Side-chain replacements in a minibinder against a universal stress protein

The target was a Corynebacterium universal stress protein, possibly a single domain of it: MAKEDIVVVAVDGSDASKNAVRWAANTAMKRETPLRIASSYTMPQFLYAEGMVPPKELFDDLQAETLEKIEEARAIAHEVAPELKIGHTVAEGSPIDMLLEMSHDVTMIVMGSRGMGGLSGMVMGSVSASVVSHASCPVVVVREDNHVTDSTKYGPVVVGVDGSEVSQK

The starting design was an 80-residue minibinder: HHHNRWYAIYYEGNEIIIRDEDGNLVFRQTYTEEEFENLTVDELFDAIKAQAGDQLSDSEIRAIAEAAIAFRDAILAARQ

Backbone model:
């Protein structure tokens, strides 16, 4: 049994992630579960190569920027679902590592993608492709919506599902 | 063994199309406008199971159905 029935949405401030937030909020509302907004930041590695300790102000700025993205997403989620219980997670490091680790404890992860691929295919960035392939919970990838140039065709939305072997009956 | 399978969900008007990661058709169904607007997760689960129950477990079908209905809701909102 999953440890926590919660929908996680990964955000990076892009329009695609904002659309993913709307999708995730609507889903969490209908499932009657909380939403958790997750984001990460990475310290520039060139600072360590020069033998310098990163300035405290840089660390504070990166964290503040990440929290701003989370507050933006919270506002979007509340527009969709005003009574939704919303938490957040901020991590330093790879968004892939953060999401894969969270996937052990949550029931669904939602992410955005700026797929401009053809109508028959999905173009995923390296982060979403890795998370879809390796997460321990269902992963939904939502494109930056509405190729409005053809309003009768939508998609794809990609759903990753755990294909690991299960004990045979 | 951290290799998941994934499925792509498409809509063409009120037609729902699902393909596996190899591009094979898993599910295809056209709905009337009224059916599309009122389709529930349980109804879509049953429909997918009828066409692809030999290929997918119930938990996989439910995850797909839930994502598809959320996507349907987003489409309906965009039509406003």
């Amino acid at each position: 049994m999953a440890k926590e029935d919660i929908v996680v949405v990964a955000v990076d401030g892009s329009d695609a992630s904002k659309n993913a937030v709307r999708w995730a909020a609507n889903t969490a509302m209908k499932r009657e579960t909380p939403l958790r907004i997750a984001s990460s930041y990475t310290m520039p590695q060139f600072l360590y190569a020069e033998g310098m300790v990163p300035p405290k102000e840089l660390f504070d700025d990166l964290q503040a920027e990440t929290l701003e993205k989370i507050e933006e997403a919270r506002a979007i989620a509340h527009e969709v679902a005003p009574e939704l219980k919303i938490g957040h997670t901020v991590a330093e490091g790879s968004p892939i590592d953060m999401l894969l680790e969270m996937s052990h404890d949550v029931t669904m992860i939602v992410m955005g993608s700026r797929g401009m691929g053809g109508l028959s295919g999905m173009v995923m960035g390296s982060v979403s492709a890795s998370v879809v392939s390796h997460a321990s919970c269902p992963v939904v990838v939502v494109r930056e919506d509405n190729h409005v140039t053809d309003s009768t065709k939508y998609g794809p939305v990609v759903v990753g599902v755990d294909g690991s072997e299960v004990s045979q009956k | 063994h951290h290799h998941n399978r994934w499925y792509a969900i498409y809509y063409e008007g009120n037609e729902i199309i699902i393909r596996d990661e190899d591009g094979n058709l898993v599910f295809r169904q056209t709905y009337t406008e009224e059916e599309f607007e009122n389709l529930t997760v349980d109804e879509l689960f049953d429909a997918i199971k009828a066409q692809a129950g030999d290929q997918l477990s119930d938990s996989e079908i439910r995850a797909i159905a839930e994502a598809a209905i959320a996507f349907r809701d987003a489409i309906l909102a965009a039509r406003q």

The site had two main parts. The binder's first strand paired, backbone to backbone, with the target stretch from Tyr154 to Val161, while the loop preceding that strand reached target residues Val132 to Ala135. Alongside, the binder's third helix covered the target's Tyr154, Val157 and Val159 and met a target helix bearing Trp23, Lys30 and Arg31.

All structures and outcomes here were computed, and none was checked by experiment. In each round a script made one or more replacements in the running best, initially the starting design, and the variant was compared with it.

Round 1. The combination of p.Ala67Asn, p.Ile75Thr and p.Arg79Gln ranked far worse than the starting design. All three lay in the binder's third helix, where Ala67 had rested on the target's Trp23 and Val159, Ile75 had packed against target Tyr154, and Arg79 had only grazed that tyrosine. The variant could not be placed reliably on the target. Putting polar groups into nonpolar contacts may have been costly, but no single replacement could be blamed.

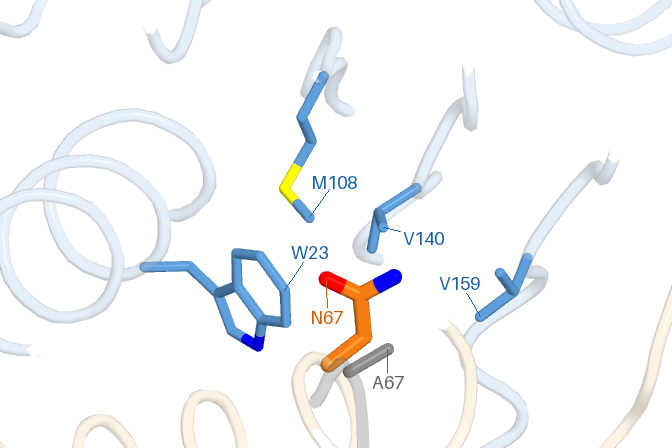
The p.Ala67Asn replacement laid onto the earlier design's pose, with the old side chain gray, the new one orange, and target residues including Trp23 and Val159 blue. Here and below, any dashes link polar atoms that lie close in one sampled model; some don't hold up in repeat predictions, and the text doesn't count them.

Round 2. On its own, p.Glu12Arg made a poorer predicted binder. Glu12, near the end of the first strand, had lain against the target's Lys153, and with arginine there the binding geometry became uncertain. Reversing the charge beside a lysine plausibly introduced repulsion, although the original contact had been packing rather than a salt bridge.

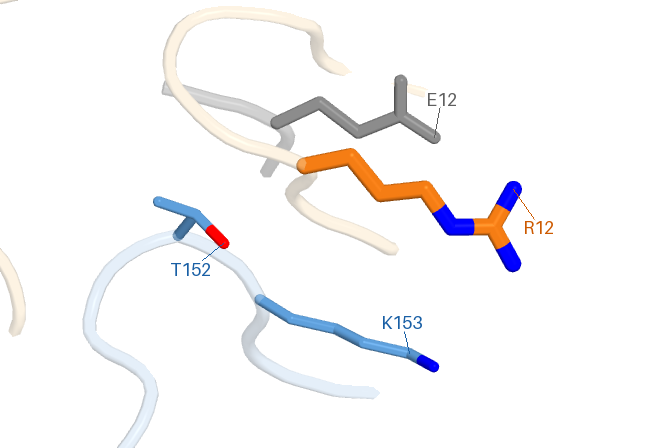
The p.Glu12Arg replacement with target Thr152 and Lys153.

Round 3. The p.Tyr10Val variant underperformed in silico. From the first strand, Tyr10 had packed on target Pro156 and hydrogen-bonded to the backbone of target Ser120. Valine kept the proline contact and added one with target Lys153, but lacked that hydrogen bond. Valine generally suits strands, so the lost reach of the ring and its hydroxyl was the likelier cost.

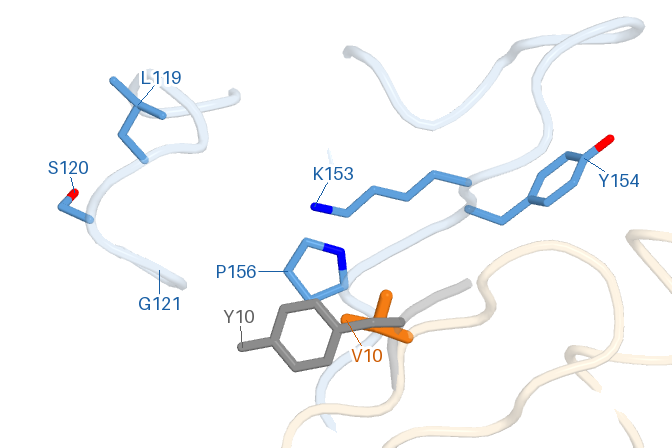
The p.Tyr10Val replacement with target Ser120, Lys153 and Pro156.

Round 4. Together, p.His2Arg, p.Tyr7Leu and p.Tyr11Ile ranked about level with the running best. In the binder's opening loop, position 2 traded packing on target His134 for a salt bridge with target Asp162. In the strand, Leu7 and Ile11 kept their backbone hydrogen bonds to target Val159 and Tyr154, but lost the tyrosines' packing on Val161 and Tyr154, respectively. Binder Tyr10 also picked up target Gly155. Gains and losses may have cancelled, and the set was not kept.

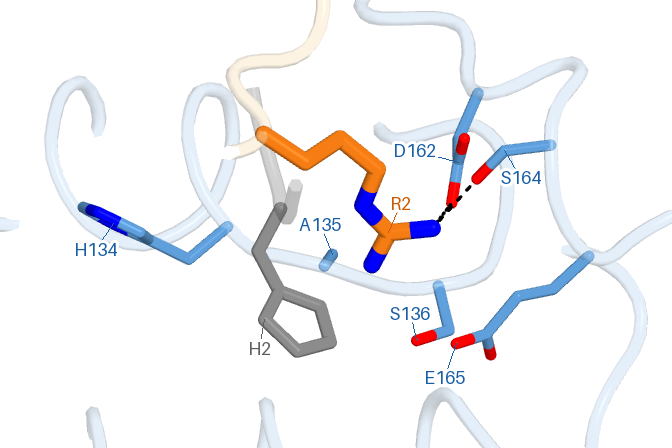
The p.His2Arg replacement with target His134 and Asp162.

Round 5. A variant carrying p.Asn4Ser, p.Trp6Glu and p.Ile9Val scored far below the running best. Binder Asn4, just ahead of the strand, had hydrogen-bonded to the backbone of target Val132, Ser133 and Ala135. Trp6 had covered target Val132 and Val158, and Ile9 had paired with target Val157. No dependable model of the complex emerged. Serine may have been too short, and glutamate would have brought a charge against valines, but the effects could not be separated.

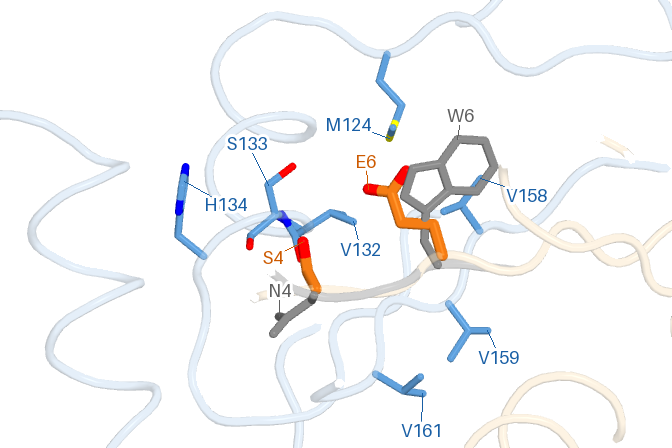
The p.Asn4Ser and p.Trp6Glu replacements laid onto the earlier design's pose, with target Val132, Ser133 and Val158.

Round 6. Combining p.His3Asn, p.Asn4Trp and p.Glu66Gln was predicted to be severely damaging. Binder His3 had only brushed target Ser133 and Gly163, whereas Glu66, in the third helix, had formed a salt bridge with target Arg31. The variant's position on the target was unresolved. Glutamine removed a charge, and bulky tryptophan was unlikely to reproduce the hydrogen bonds of Asn4. As in round 5, suspicion fell on position 4 without isolating it.

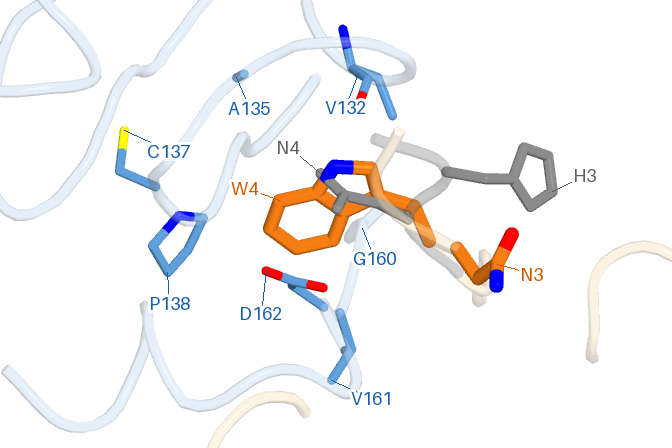
The p.Asn4Trp and p.His3Asn replacements with target Val132, Ala135 and Val161.

Round 7. With p.Ile75Ala alone, the design ranked worse. The isoleucine had extended from the third helix onto the ring of target Tyr154, and the alanine variant had no well-defined docking arrangement. Since alanine favors helices, lost hydrophobic coverage seemed a more likely explanation than a weakened helix.

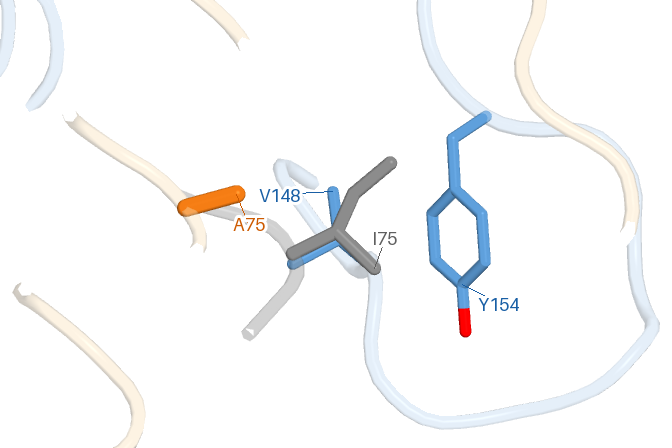
The p.Ile75Ala replacement with target Val148 and Tyr154.

Round 8. Introducing p.Ala8Tyr gave a poorer predicted binder. Ala8, in the middle of the strand, had made only glancing contact with target Pro156, Val157 and Val158. Tyrosine packed against Pro156 and Val158, so the contacts did not explain the decline. The large ring may have been awkward so close to the paired backbones.

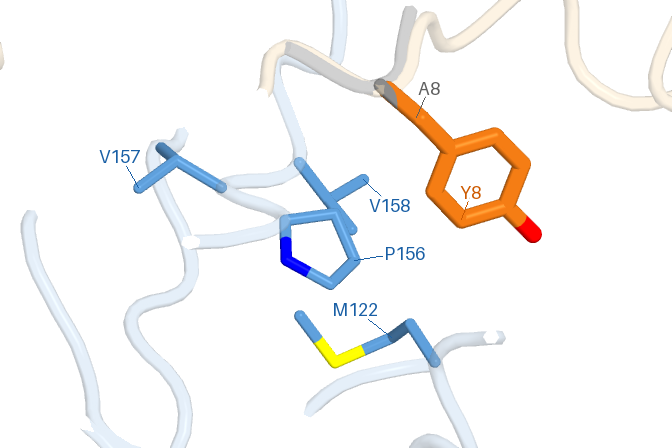
The p.Ala8Tyr replacement with target Pro156, Val157 and Val158.

Round 9. The single replacement p.Asn4Met underperformed by a wide margin in silico, and the complex could no longer be modelled with confidence. An asparagine amide can donate and accept hydrogen bonds, which suits exposed backbone such as that at target Val132 and Ala135. Methionine offers similar bulk without that group. This round isolated position 4, and the need for a well-placed amide would also fit the serine and tryptophan variants.

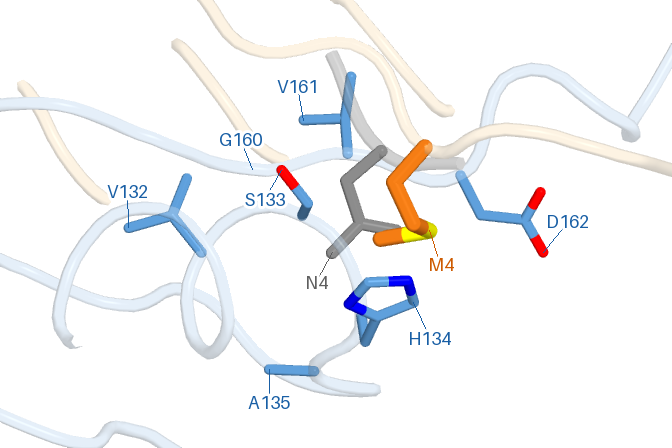
The p.Asn4Met replacement with target Val132, Ser133 and Ala135.

Round 10. The set p.Phe71Leu, p.Ile75Met and p.Arg79Phe scored below the running best. These positions followed one face of the third helix past target Tyr154, with Phe71 also packing on target Gly155 and Val157. The variant's placement was uncertain. All the new side chains were hydrophobic, which suggested that this patch depended on shape as well, though the responsible replacement was unknown.

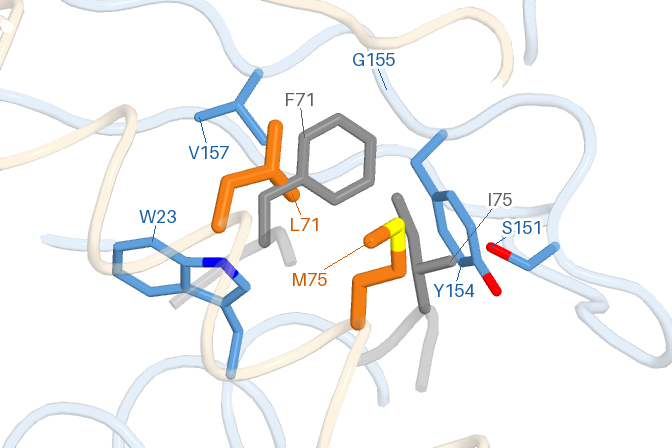
The p.Phe71Leu and p.Ile75Met replacements with target Tyr154, Gly155 and Val157.

Round 11. The replacement p.Glu60Phe was predicted to be damaging. Early in the third helix, Glu60 had leaned on target Val161, and with phenylalanine no trustworthy arrangement was found. A ring might seem a natural partner for valine, and the contacts left the result unexplained. One possibility was that a flexible chain with a polar tip fitted this spot more easily.

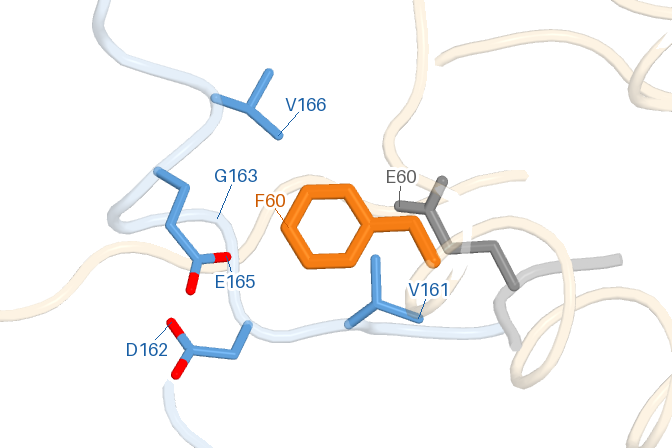
The p.Glu60Phe replacement with target Val161, Asp162 and Gly163.

Round 12. Made alone, p.Tyr11Ile outperformed the starting design in silico and became the running best. Ile11 retained the backbone hydrogen bond to target Tyr154 while giving up packing on it, and binder His3 gained contact with target His134. Isoleucine's preference for strands may have steadied the pairing. The same replacement had been part of the neutral set in round 4, where its companions perhaps offset the benefit.

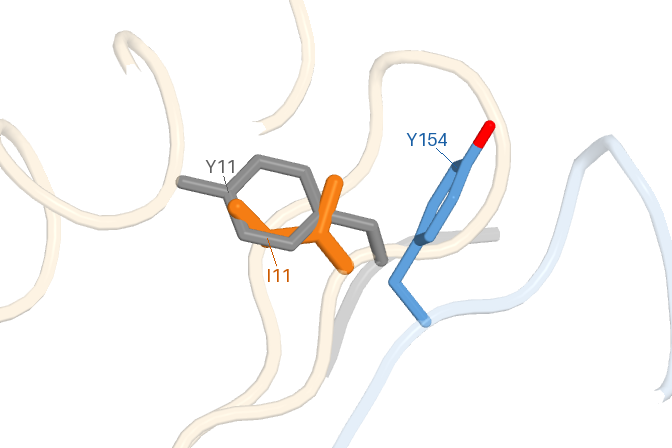
The p.Tyr11Ile replacement with target Tyr154.

Round 13. The p.Phe71Tyr variant ranked worse than the new running best. Tyrosine still packed on target Tyr154 and Val157, and it hydrogen-bonded to the backbone of target Gly155 where phenylalanine had simply packed. However, binder Ile11 lost its backbone bond to Tyr154, and binder His3 and Trp6 lost contact with target His134 and Val123, respectively. Making room for the hydroxyl apparently disturbed the neighboring strand pairing.

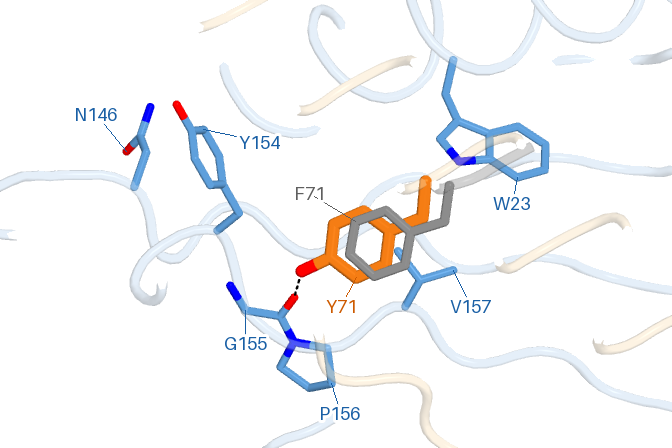
The p.Phe71Tyr replacement with target Tyr154, Gly155 and Val157.

Round 14. With p.Ala74Asn, the design scored far above the running best and took its place. Ala74, in the third helix, had scarcely reached target Trp23. Asparagine packed against Trp23 and Asn26 and hydrogen-bonded to Thr27, all on the target helix. Elsewhere, binder His3, Trp6 and Ile64 lost packing on target His134, Val123 and Val159, respectively. A small amide filling a gap beside polar partners seemingly outweighed those losses.

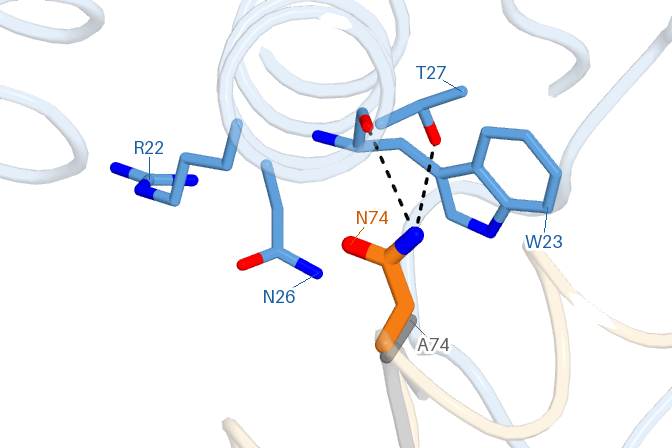
The p.Ala74Asn replacement with target Trp23, Asn26 and Thr27.

Round 15. The charge reversal p.Glu66Arg was predicted to be tolerated, with essentially no change in rank, and was not kept. The salt bridge with target Arg31 gave way to a close approach of like charges, while binder His3 regained target His134. The bridge apparently contributed little, perhaps because long, flexible side chains can let water screen their charges.

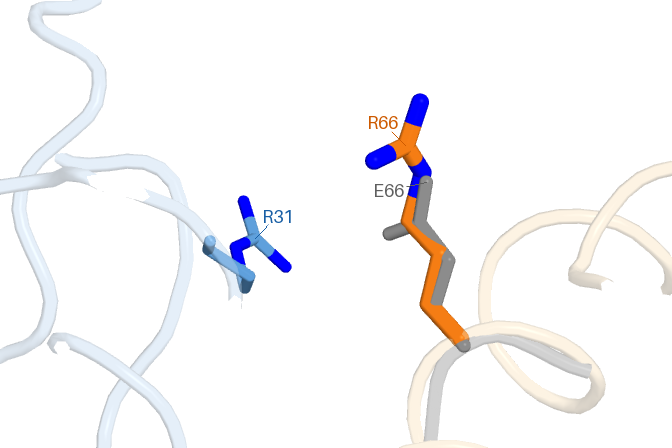
The p.Glu66Arg replacement with target Arg31.

Round 16. Applied together, p.Tyr7Phe, p.Ile9Leu and p.Ala78Glu gave a better predicted binder, which became the running best. In the strand, Phe7 preserved the backbone bond to target Val159 and the packing on Val161. Leu9 kept its backbone bond to target Val157 and its packing on Val159, and added packing on Val157. Late in the third helix, Glu78 hydrogen-bonded to target His147 and Tyr154, where alanine had had no lasting contact. Binder His3 again met target His134. Closer nonpolar packing and new polar contacts were both plausible contributors.

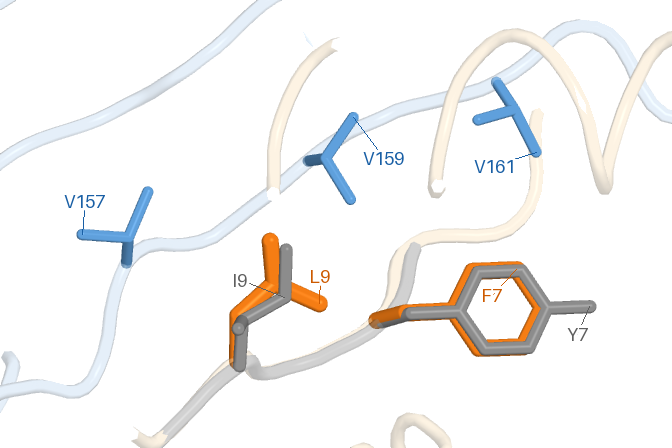
The p.Ile9Leu and p.Tyr7Phe replacements with target Val157, Val159 and Val161.

Round 17. Shortening a side chain with p.Glu78Asp left the ranking about the same, and glutamate was retained. Aspartate lost the hydrogen bonds to target His147 and Tyr154 and only skimmed the tyrosine. Those bonds therefore seemed dispensable, and were unlikely to be the whole explanation for round 16.

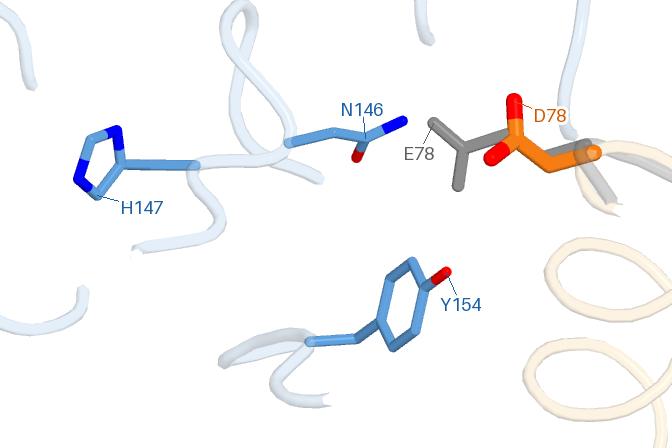
The p.Glu78Asp replacement with target His147 and Tyr154.

Round 18. The combination of p.Glu66Gln, p.Asp73Ala and p.Asn74His ranked far worse. Gln66 lost touch with target Arg31. Asp73 had packed on target Lys30 and made a backbone hydrogen bond to target Asn26, whereas alanine hardly reached Asn26. His74 still packed on target Trp23, but lacked asparagine's packing on Asn26 and its hydrogen bonds to Thr27 and the Trp23 backbone. Binder His3 and Glu60 also lost target His134 and Gly163, respectively. Given round 15, positions 73 and 74 were the likelier causes, although neither was isolated here.

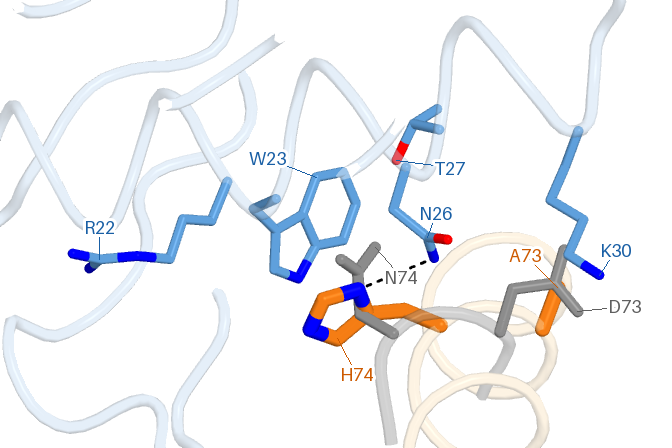
The p.Asn74His and p.Asp73Ala replacements with target Trp23, Asn26, Thr27 and Lys30.

The best design overall came from round 16 and carried p.Tyr7Phe, p.Ile9Leu, p.Tyr11Ile, p.Ala74Asn and p.Ala78Glu. It ranked far better than the starting design, and its interface was predicted with confidence.

Its sequence was: HHHNRWFALYIEGNEIIIRDEDGNLVFRQTYTEEEFENLTVDELFDAIKAQAGDQLSDSEIRAIAEAAIAFRDNILAERQ

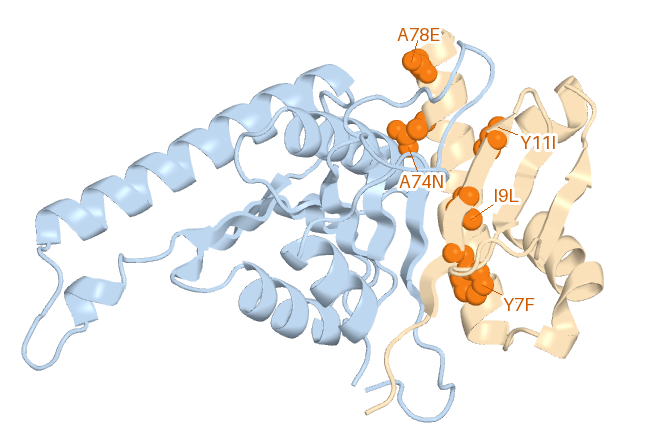
The final complex, with the target pale blue, the binder pale orange, and side chains that differ from the start as orange spheres.

For this target, the predictions favored a binder strand paired along target Tyr154 to Val161, with an asparagine at each end of the interface. Binder Asn4 bonded to the target backbone around Val132 and Ala135, and Asn74 fitted against target Trp23, Asn26 and Thr27. Along the strand, they favored small Ala8, aromatic Tyr10, strand-forming Ile11 and acidic Glu12. Nonpolar Trp6, Phe7 and Leu9 covered the target's valines, though these positions were varied only in combinations. On the binder's helix, the preferred residues were Phe71 and Ile75 against target Tyr154, and Glu60 beside target Val161.

The predictions disfavored giving up either asparagine, placing rings at binder positions 8 or 60, shrinking positions 10 or 75, adding a hydroxyl at 71, or setting arginine beside target Lys153. They were more forgiving of the salt bridge at position 66 and the hydrogen bonds at 78, and added contacts did not help when the strand pairing suffered.